# Substitutions at the interface between an antibody Fv and CutA

The target was the periplasmic divalent cation tolerance protein CutA from Sphingomonadaceae: MSEKIALVYTLFGSTEEARRVAMILIEEKLIVCANHLAPVVSQYLWEGELVEDQEHPSLFKTSDSNVAATMARLKELHGYDTPAILSWLADRAEPAFDNWVKAQLQRT

The starting binder was an antibody Fv: VH: EVQLVESGGGLVQPGGSLRLSCAASGFTLSKYEMNWVRQAPGKGLEWVSWIWKVIDLTYYADSVKGRFTISRDNAKNSLSLQMNSLRDEDTAVYYCARFRKPYRPKFMDVWGQGTTVTVSS VL: DIQMTQSPSSVSASVGDRVTITCRASQGLYNRLAWYQQKPGKAPKFLIYAASILASGVPSRFSGSGSGTDFTLTISSLQPEDFATYYCLQPGDNSFTFGGGTKVEIK

The two are predicted to dock like this:
Amino acid sequence: MSEKIALVYTLFGSTEEARRVAMILIEEKLIVCANHLAPVVSQYLWEGELVEDQEHPSLFKTSDSNVAATMARLKELHGYDTPAILSWLADRAEPAFDNWVKAQLQRT
Amino acid sequence: EVQLVESGGGLVQPGGSLRLSCAASGFTLSKYEMNWVRQAPGKGLEWVSWIWKVIDLTYYADSVKGRFTISRDNAKNSLSLQMNSLRDEDTAVYYCARFRKPYRPKFMDVWGQGTTVTVSS
Amino acid sequence: DIQMTQSPSSVSASVGDRVTITCRASQGLYNRLAWYQQKPGKAPKFLIYAASILASGVPSRFSGSGSGTDFTLTISSLQPEDFATYYCLQPGDNSFTFGGGTKVEIK
Repeated sequence: MSEKIALVYTLFGSTEEARRVAMILIEEKLIVCANHLAPVVSQYLWEGELVEDQEHPSLFKTSDSNVAATMARLKELHGYDTPAILSWLADRAEPAFDNWVKAQLQRT
Repeated sequence: EVQLVESGGGLVQPGGSLRLSCAASGFTLSKYEMNWVRQAPGKGLEWVSWIWKVIDLTYYADSVKGRFTISRDNAKNSLSLQMNSLRDEDTAVYYCARFRKPYRPKFMDVWGQGTTVTVSS
Repeated sequence: DIQMTQSPSSVSASVGDRVTITCRASQGLYNRLAWYQQKPGKAPKFLIYAASILASGVPSRFSGSGSGTDFTLTISSLQPEDFATYYCLQPGDNSFTFGGGTKVEIK
């Protein structure tokens, strides 16, 4: 009831990786669903060089209490050695969706 | 010292099978994505198969799909390639290679010396 | 499936020469290209990744450039140990594609 929904964001090197990781997280009850976003162009410095490449962002929805476990599991499953993994809280959630999230994260 | 050593190559008849092994030392093989790459006599390099480090996800070149199986044995710190239904065109030196993805940049940084497979009547 | 066209297939050169090898991809790769050196009877040796970043221990006479579809490996002053075959590699999402190779031979 008082627990907020959390969003967890990461980027993958491929769509197939993203879908496979999301499936594992859902099966383990760490997240309720995943949105696989359109590919983005990522820019960053690597070894003093500007690198530009395509990445595949995913947005996961879970409960605040699951964030730490979800981020830890993502780091284990992720193909990168040091993936970008970020989270934030939804300020509010529509009540029916909020109830659905809590129901999905309970083991039955 | 980081090292990969292939073994299990040899002479085999068309339609036969072989199992290649790649022993890793100086690092934990299961923490890295691993590949098999082959080179036919006098030809260029051809990628064969890829296995992910944590996710049990495998990929194969079209030329070997359904005939070859990549796997690893974490207890032995080794990679394997089971090759079935071998054909003349599978004759090559087979290398195993360690793949790195520190982030989006990626590369094969460590290669074994290769093991030779000859498929001939 | 990405096709990699590497040229020339061979080049004859002398010690001290500047050698240029090219790879063309059938579709844009951003910076996603690596270069490998292979001597006869030996495993490939890692040279360059992300199109332009030298691997540790690679001499500065090697350089890589390009992005998108056209990539170049340059050896600014060829040394005796540089006579080898050079391959570009496109590391894909689910597969790899090597170029056909360029053999650098003594003139």

Binder residues are marked heavy or light, and numbering runs sequentially along each chain. All structures were modelled, and every binding outcome was predicted from those models rather than measured.

The site combined acidic and aromatic surfaces. Heavy CDR-H2 lay against the helical target residues E16, E17, R20 and L77. Heavy CDR-H3 reached the target loop from G79 to T82 and the strand residues Y44 and W46, while light CDR-L1 followed the target strand from E52 to Q54. Each design was made from, and compared with, the best one so far, called the incumbent.

## Heavy I55Y

The design carrying heavy I55Y was predicted to bind far worse than the start. In CDR-H2, the isoleucine had rested against target R20. The tyrosine could not be placed reliably, so its contacts were unknown, although a long, rigid ring may have been hard to fit against the helix. Isoleucine was retained.

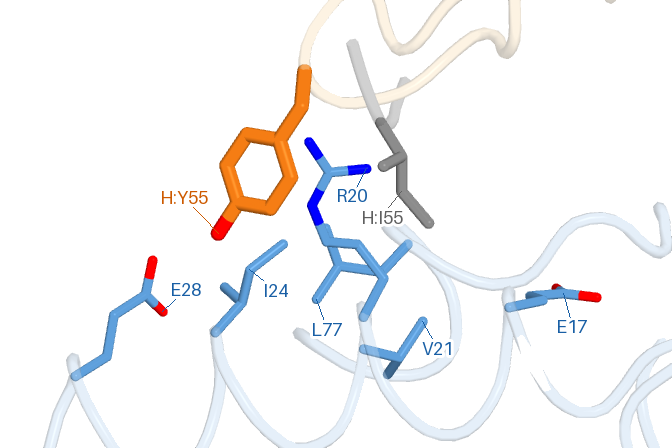
Heavy I55Y is overlaid on the earlier design's pose, with the old side chain in gray, the new one in orange and target residues including R20, V21, I24 and L77 in blue. Only one of the repeated predictions is pictured each time, with dashes for its possible hydrogen bonds; the text goes by what most predictions agree on, which may be fewer bonds.

## Heavy K53T/light Y49H

Predicted affinity decreased with heavy K53T/light Y49H. Heavy K53 in CDR-H2 had touched target G79, and light Y49, a framework residue, had both packed against and hydrogen-bonded to target W46. Modelling gave no dependable arrangement for the variant. Either shorter side chain might have fallen out of reach of its partner, but their effects could not be separated, and neither was kept.

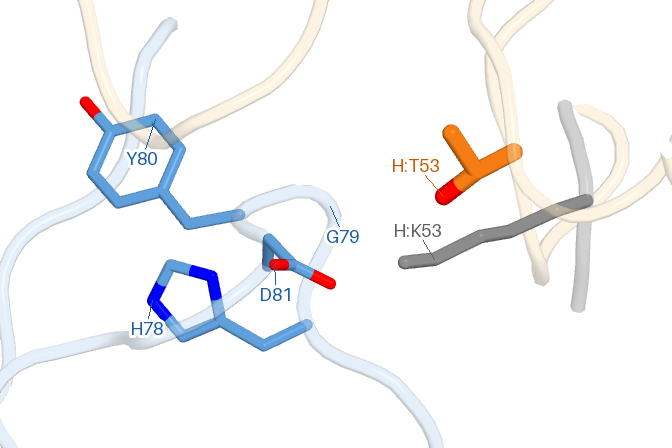
Heavy K53T is shown beside target H78, G79, Y80 and D81.

## Light N31T

Light N31T gave a better predicted binder and became the incumbent. The CDR-L1 asparagine had hydrogen-bonded to the backbone of target E52. Threonine preserved that interaction and added a bond between the two main chains. Its β-branched side chain favors an extended conformation, which may have aligned the loop with the target strand.

Elsewhere, heavy K106 gained a salt bridge to target D53 and light S52 a hydrogen bond to target E49, while light N94 lost its bond to target E16.

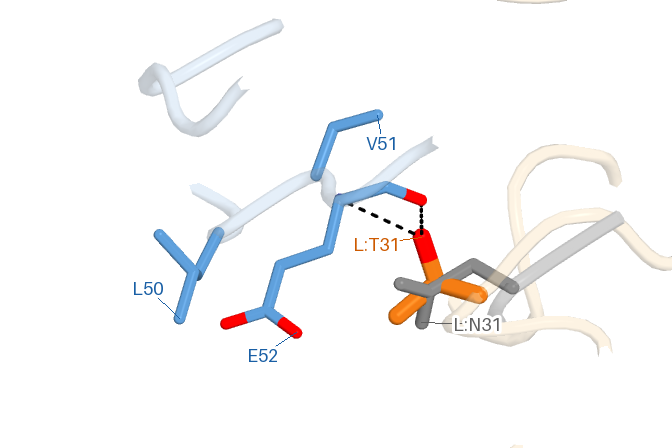
Light N31T is shown with target L50, V51 and E52.

## Heavy P102W

Heavy P102W was predicted to destabilize the complex. The CDR-H3 proline had lain against target W46 while its backbone bonded to that of target T82. Tryptophan still met target W46 and also touched D81, but the main-chain bond disappeared. Proline probably held the loop in a shape suited to that bond, an advantage that a larger surface did not replace. The substitution was dropped.

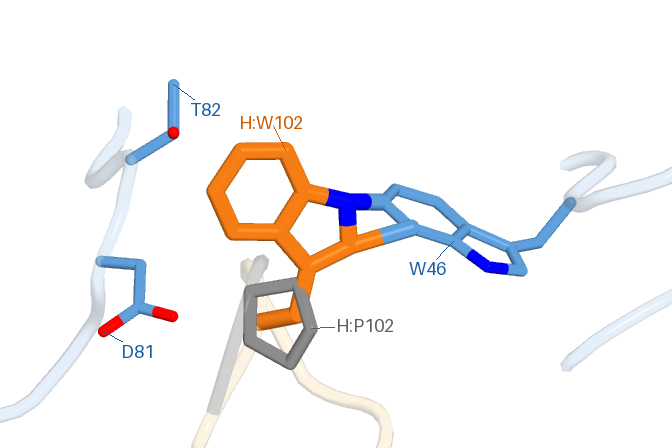
Heavy P102W appears alongside target W46, D81 and T82.

## Light R32F

With light R32F, predicted affinity decreased sharply. The CDR-L1 arginine had packed against target D53 and formed a salt bridge with it. The position of the phenylalanine remained uncertain, but a nonpolar ring cannot pair with a carboxylate, which plausibly accounted for part of the loss. The incumbent stood.

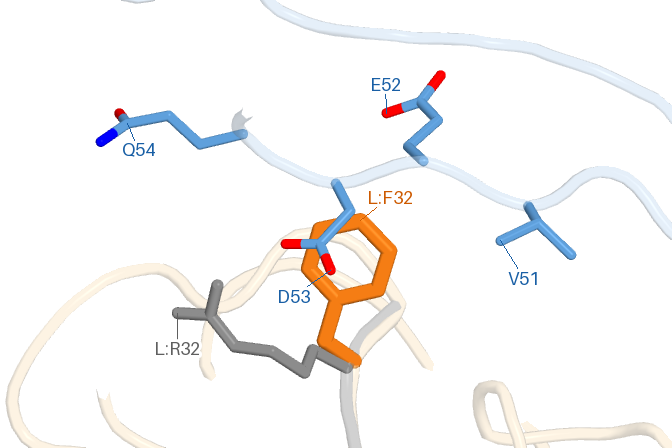
Light R32F is superimposed on the earlier design's pose near target V51, E52, D53 and Q54.

## Heavy W52H

Heavy W52H was predicted to stabilize the complex and joined light N31T in the incumbent. Tryptophan at this CDR-H2 position had contacted target E17 and G79. Histidine gave up G79 but stayed against E17 and formed a hydrogen bond to it, suggesting that a small polar ring better suited the acidic side chain.

Heavy L57 also came to lie against target E17, and heavy K101 lost contact with target G79. The improvement came despite a potentially repulsive approach of heavy E33 to target E17.

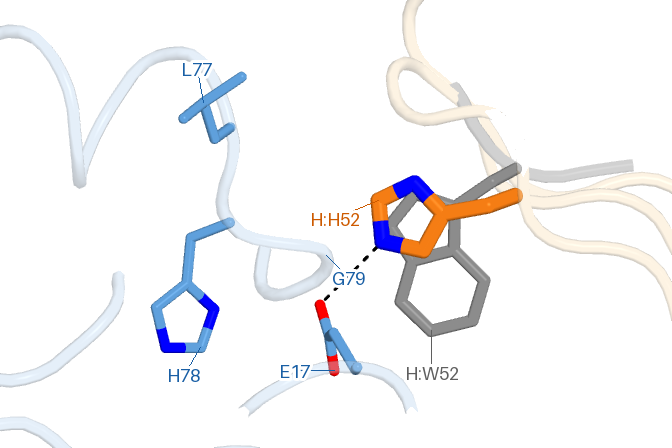
Heavy W52H is drawn with target E17, L77, H78 and G79.

## Light T31I

Light T31I produced a much poorer predicted binder. Isoleucine packed against target V51 but made none of threonine's hydrogen bonds to the target E52 backbone, and light A50 lost its own contact with V51. New interactions of heavy Y103 with target Y80 and heavy R104 with target D53 did not compensate. Because isoleucine is also β-branched, branching alone seemed insufficient, and a small side chain with a hydroxyl was probably what suited this strand. Threonine stayed.

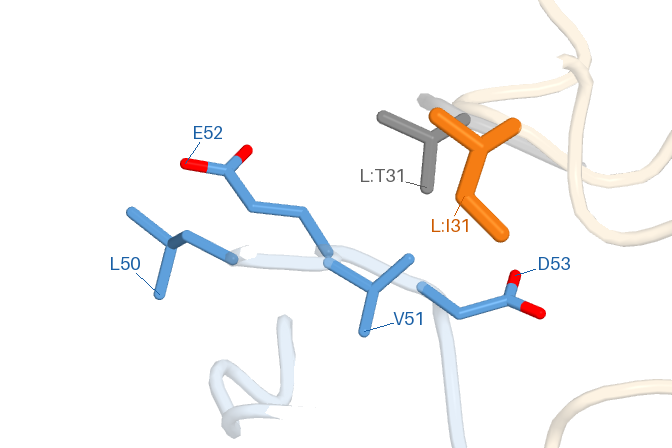
Light T31I is shown next to target L50, V51, E52 and D53.

## Heavy K101V

Predicted affinity was essentially unchanged by heavy K101V. Like lysine, valine at this CDR-H3 position rested on target Y80 and bonded through its backbone to that of target D81, so the positive charge appeared dispensable. Nearby, heavy R104 switched its salt bridge from target E55 to D53 and bonded to the target Q54 backbone, while heavy L57 lost contact with target R20. The incumbent was not replaced.

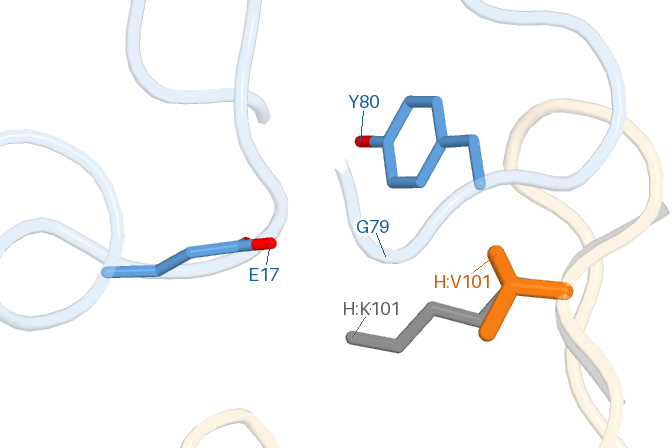
Heavy K101V is shown with target E17, G79 and Y80.

## Heavy K101H

The heavy K101H design was predicted to bind about as well as the incumbent. Histidine maintained the packing on target Y80 and the main-chain bond to D81, and additionally touched G79. Heavy R104 again exchanged target E55 for D53 as its salt-bridge partner. Tolerance of such different side chains suggested that heavy position 101 acted largely through its backbone. Histidine was not adopted.

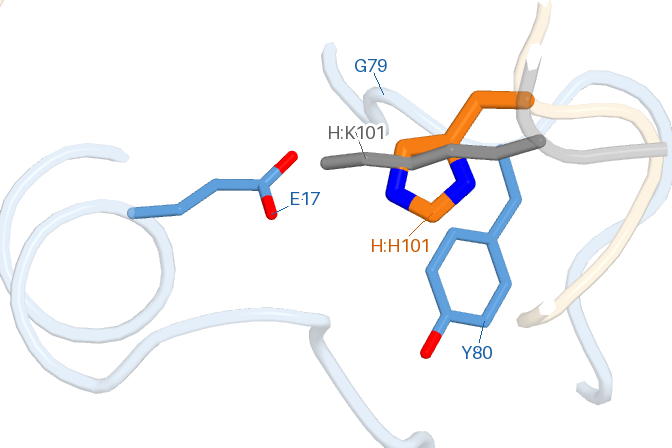
Heavy K101H appears beside target E17, G79 and Y80.

## Heavy Y59N

Heavy Y59N made little difference to predicted binding. The CDR-H2 tyrosine had leaned on target E16, whereas asparagine found no lasting partner. Elsewhere, heavy K101 regained target G79 and light D93 approached target G13 and the like-charged E17. Hydrogen bonds from heavy K53 to the target Y80 backbone and from light D93 to target H56 were lost. The tyrosine contact seemed to contribute little, although these shifts complicated that reading. The incumbent remained in place.

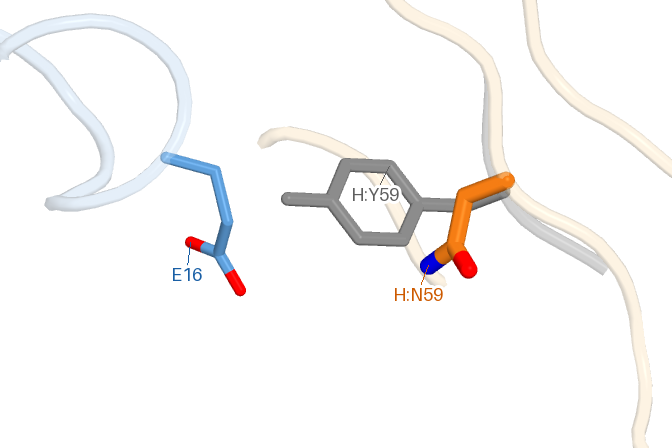
Heavy Y59N is drawn near target E16.

## Heavy K101V/R104S

Predicted affinity increased with heavy K101V/R104S, and both CDR-H3 substitutions were carried forward. Valine preserved lysine's contacts with target Y80 and D81. The arginine had packed against target Y44, E55 and Y80, with a salt bridge to E55. Serine instead hydrogen-bonded to target Y44 and D53 while lying against D53, E55 and Y80. Heavy K106 gained a bond to the target G13 backbone, whereas heavy P105 lost contact with target Y44 and W46, and light A50 with target V51.

Heavy K101V alone had been neutral in the same background, so the gain most likely arose from heavy R104S, though a joint effect remained possible. A short hydroxyl side chain may have satisfied these polar groups without the cost of ordering a flexible arginine.

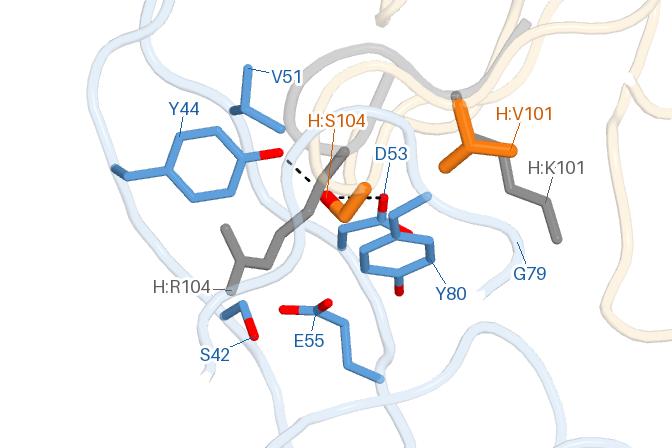
Heavy K101V/R104S is shown among target residues including Y44, D53, E55 and Y80.

## Light N94D

Light N94D left predicted affinity about where it was. The CDR-L3 asparagine had only grazed target S14, and aspartate made no persistent contact. The position was probably too peripheral for the added charge to matter, and asparagine was kept.

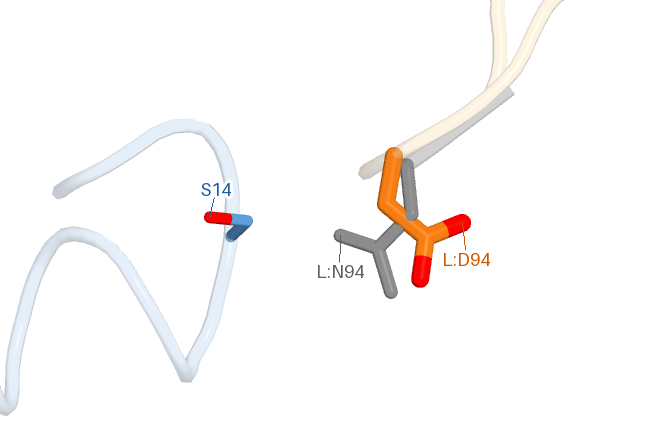
Light N94D is shown near target S14.

## Heavy V101T

Heavy V101T yielded a comparable predicted binder. Threonine, close to valine in shape, retained the contacts with target Y80 and D81 and added a hydrogen bond to the G79 backbone. Heavy Y103 also gained packing on target Y80 and P83. These additions brought no evident benefit, perhaps because the new bond merely replaced one to water. Valine remained in the incumbent.

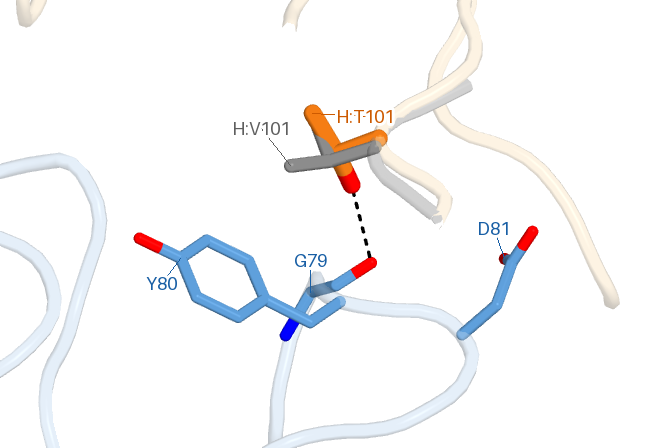
Heavy V101T appears with target G79, Y80 and D81.

## Heavy H52Y/S104H

The heavy H52Y/S104H design was predicted to bind worse. In CDR-H2, tyrosine stayed against target E17 but lacked histidine's hydrogen bond. In CDR-H3, the new histidine packed among target Y44, D53, E55 and Y80 and bonded to D53, Y80 and the Q54 backbone, while serine's bond to Y44 was lost. Among other shifts, heavy K106 traded its bond to target G13 for a salt bridge with target D53.

The missing hydrogen bonds or the added bulk might have outweighed the new contacts, but neither substitution was examined alone. Both were discarded.

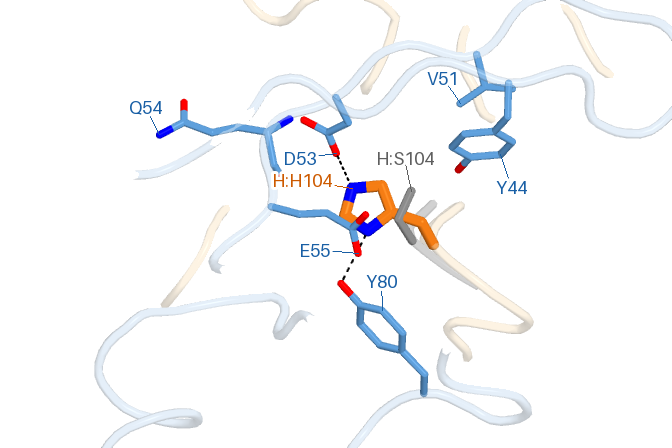
Heavy S104H is drawn with target residues including Y44, D53, Q54, E55 and Y80.

## Light R32L

Light R32L gave a poorer predicted binder and was not kept. Leucine still packed against target D53 but could not form arginine's salt bridge, and light D93 lost its packing on target H56. Together with the phenylalanine result, this suggested that the position depended on charge pairing, for which nonpolar contact was a poor replacement.

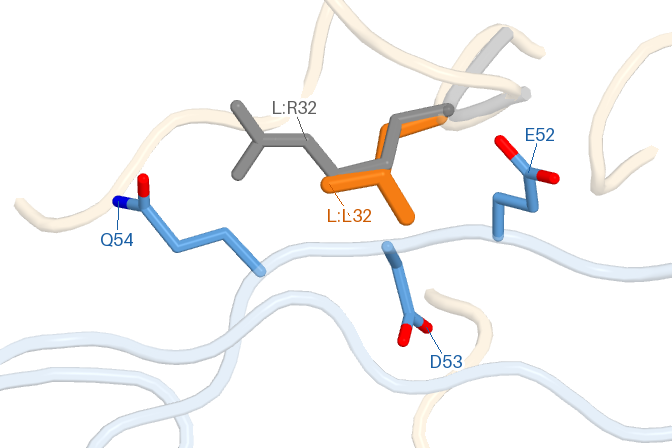
Light R32L is shown beside target E52, D53 and Q54.

## Heavy W52H/K101V/R104S with light N31T

The best design overall combined heavy W52H/K101V/R104S with light N31T. Its interface was modelled with confidence, and it was predicted to bind far better than the start.

Its sequence was: VH: EVQLVESGGGLVQPGGSLRLSCAASGFTLSKYEMNWVRQAPGKGLEWVSWIHKVIDLTYYADSVKGRFTISRDNAKNSLSLQMNSLRDEDTAVYYCARFRVPYSPKFMDVWGQGTTVTVSS VL: DIQMTQSPSSVSASVGDRVTITCRASQGLYTRLAWYQQKPGKAPKFLIYAASILASGVPSRFSGSGSGTDFTLTISSLQPEDFATYYCLQPGDNSFTFGGGTKVEIK

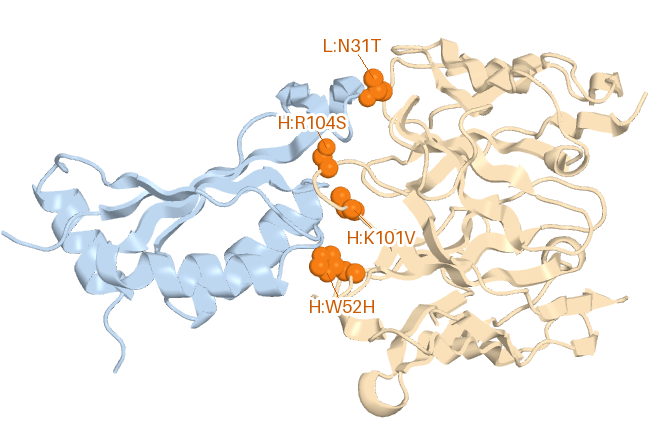
The whole final complex is shown with the target in pale blue, the binder in pale orange and the side chains that differ from the start as orange spheres.

Against this target, the predictions favored compact hydrogen-bonding side chains facing the acidic residues: histidine at heavy 52 for target E17, serine at heavy 104 for target D53 and Y44, and threonine at light 31 for the target E52 backbone. They also favored keeping arginine at light 32 opposite target D53, proline at heavy 102 beside target W46 and T82, and isoleucine at heavy 55, which in the final model lay against target V21, I24 and L77. Heavy K53 and light Y49 were supported only as a pair, while heavy 59, heavy 101 and light 94 tolerated the alternatives examined.

The predictions disfavored large aromatic rings at heavy 55 and 102 and nonpolar replacements at light 31 and 32. Added contacts alone were an unreliable guide, particularly when they came at the expense of a main-chain hydrogen bond.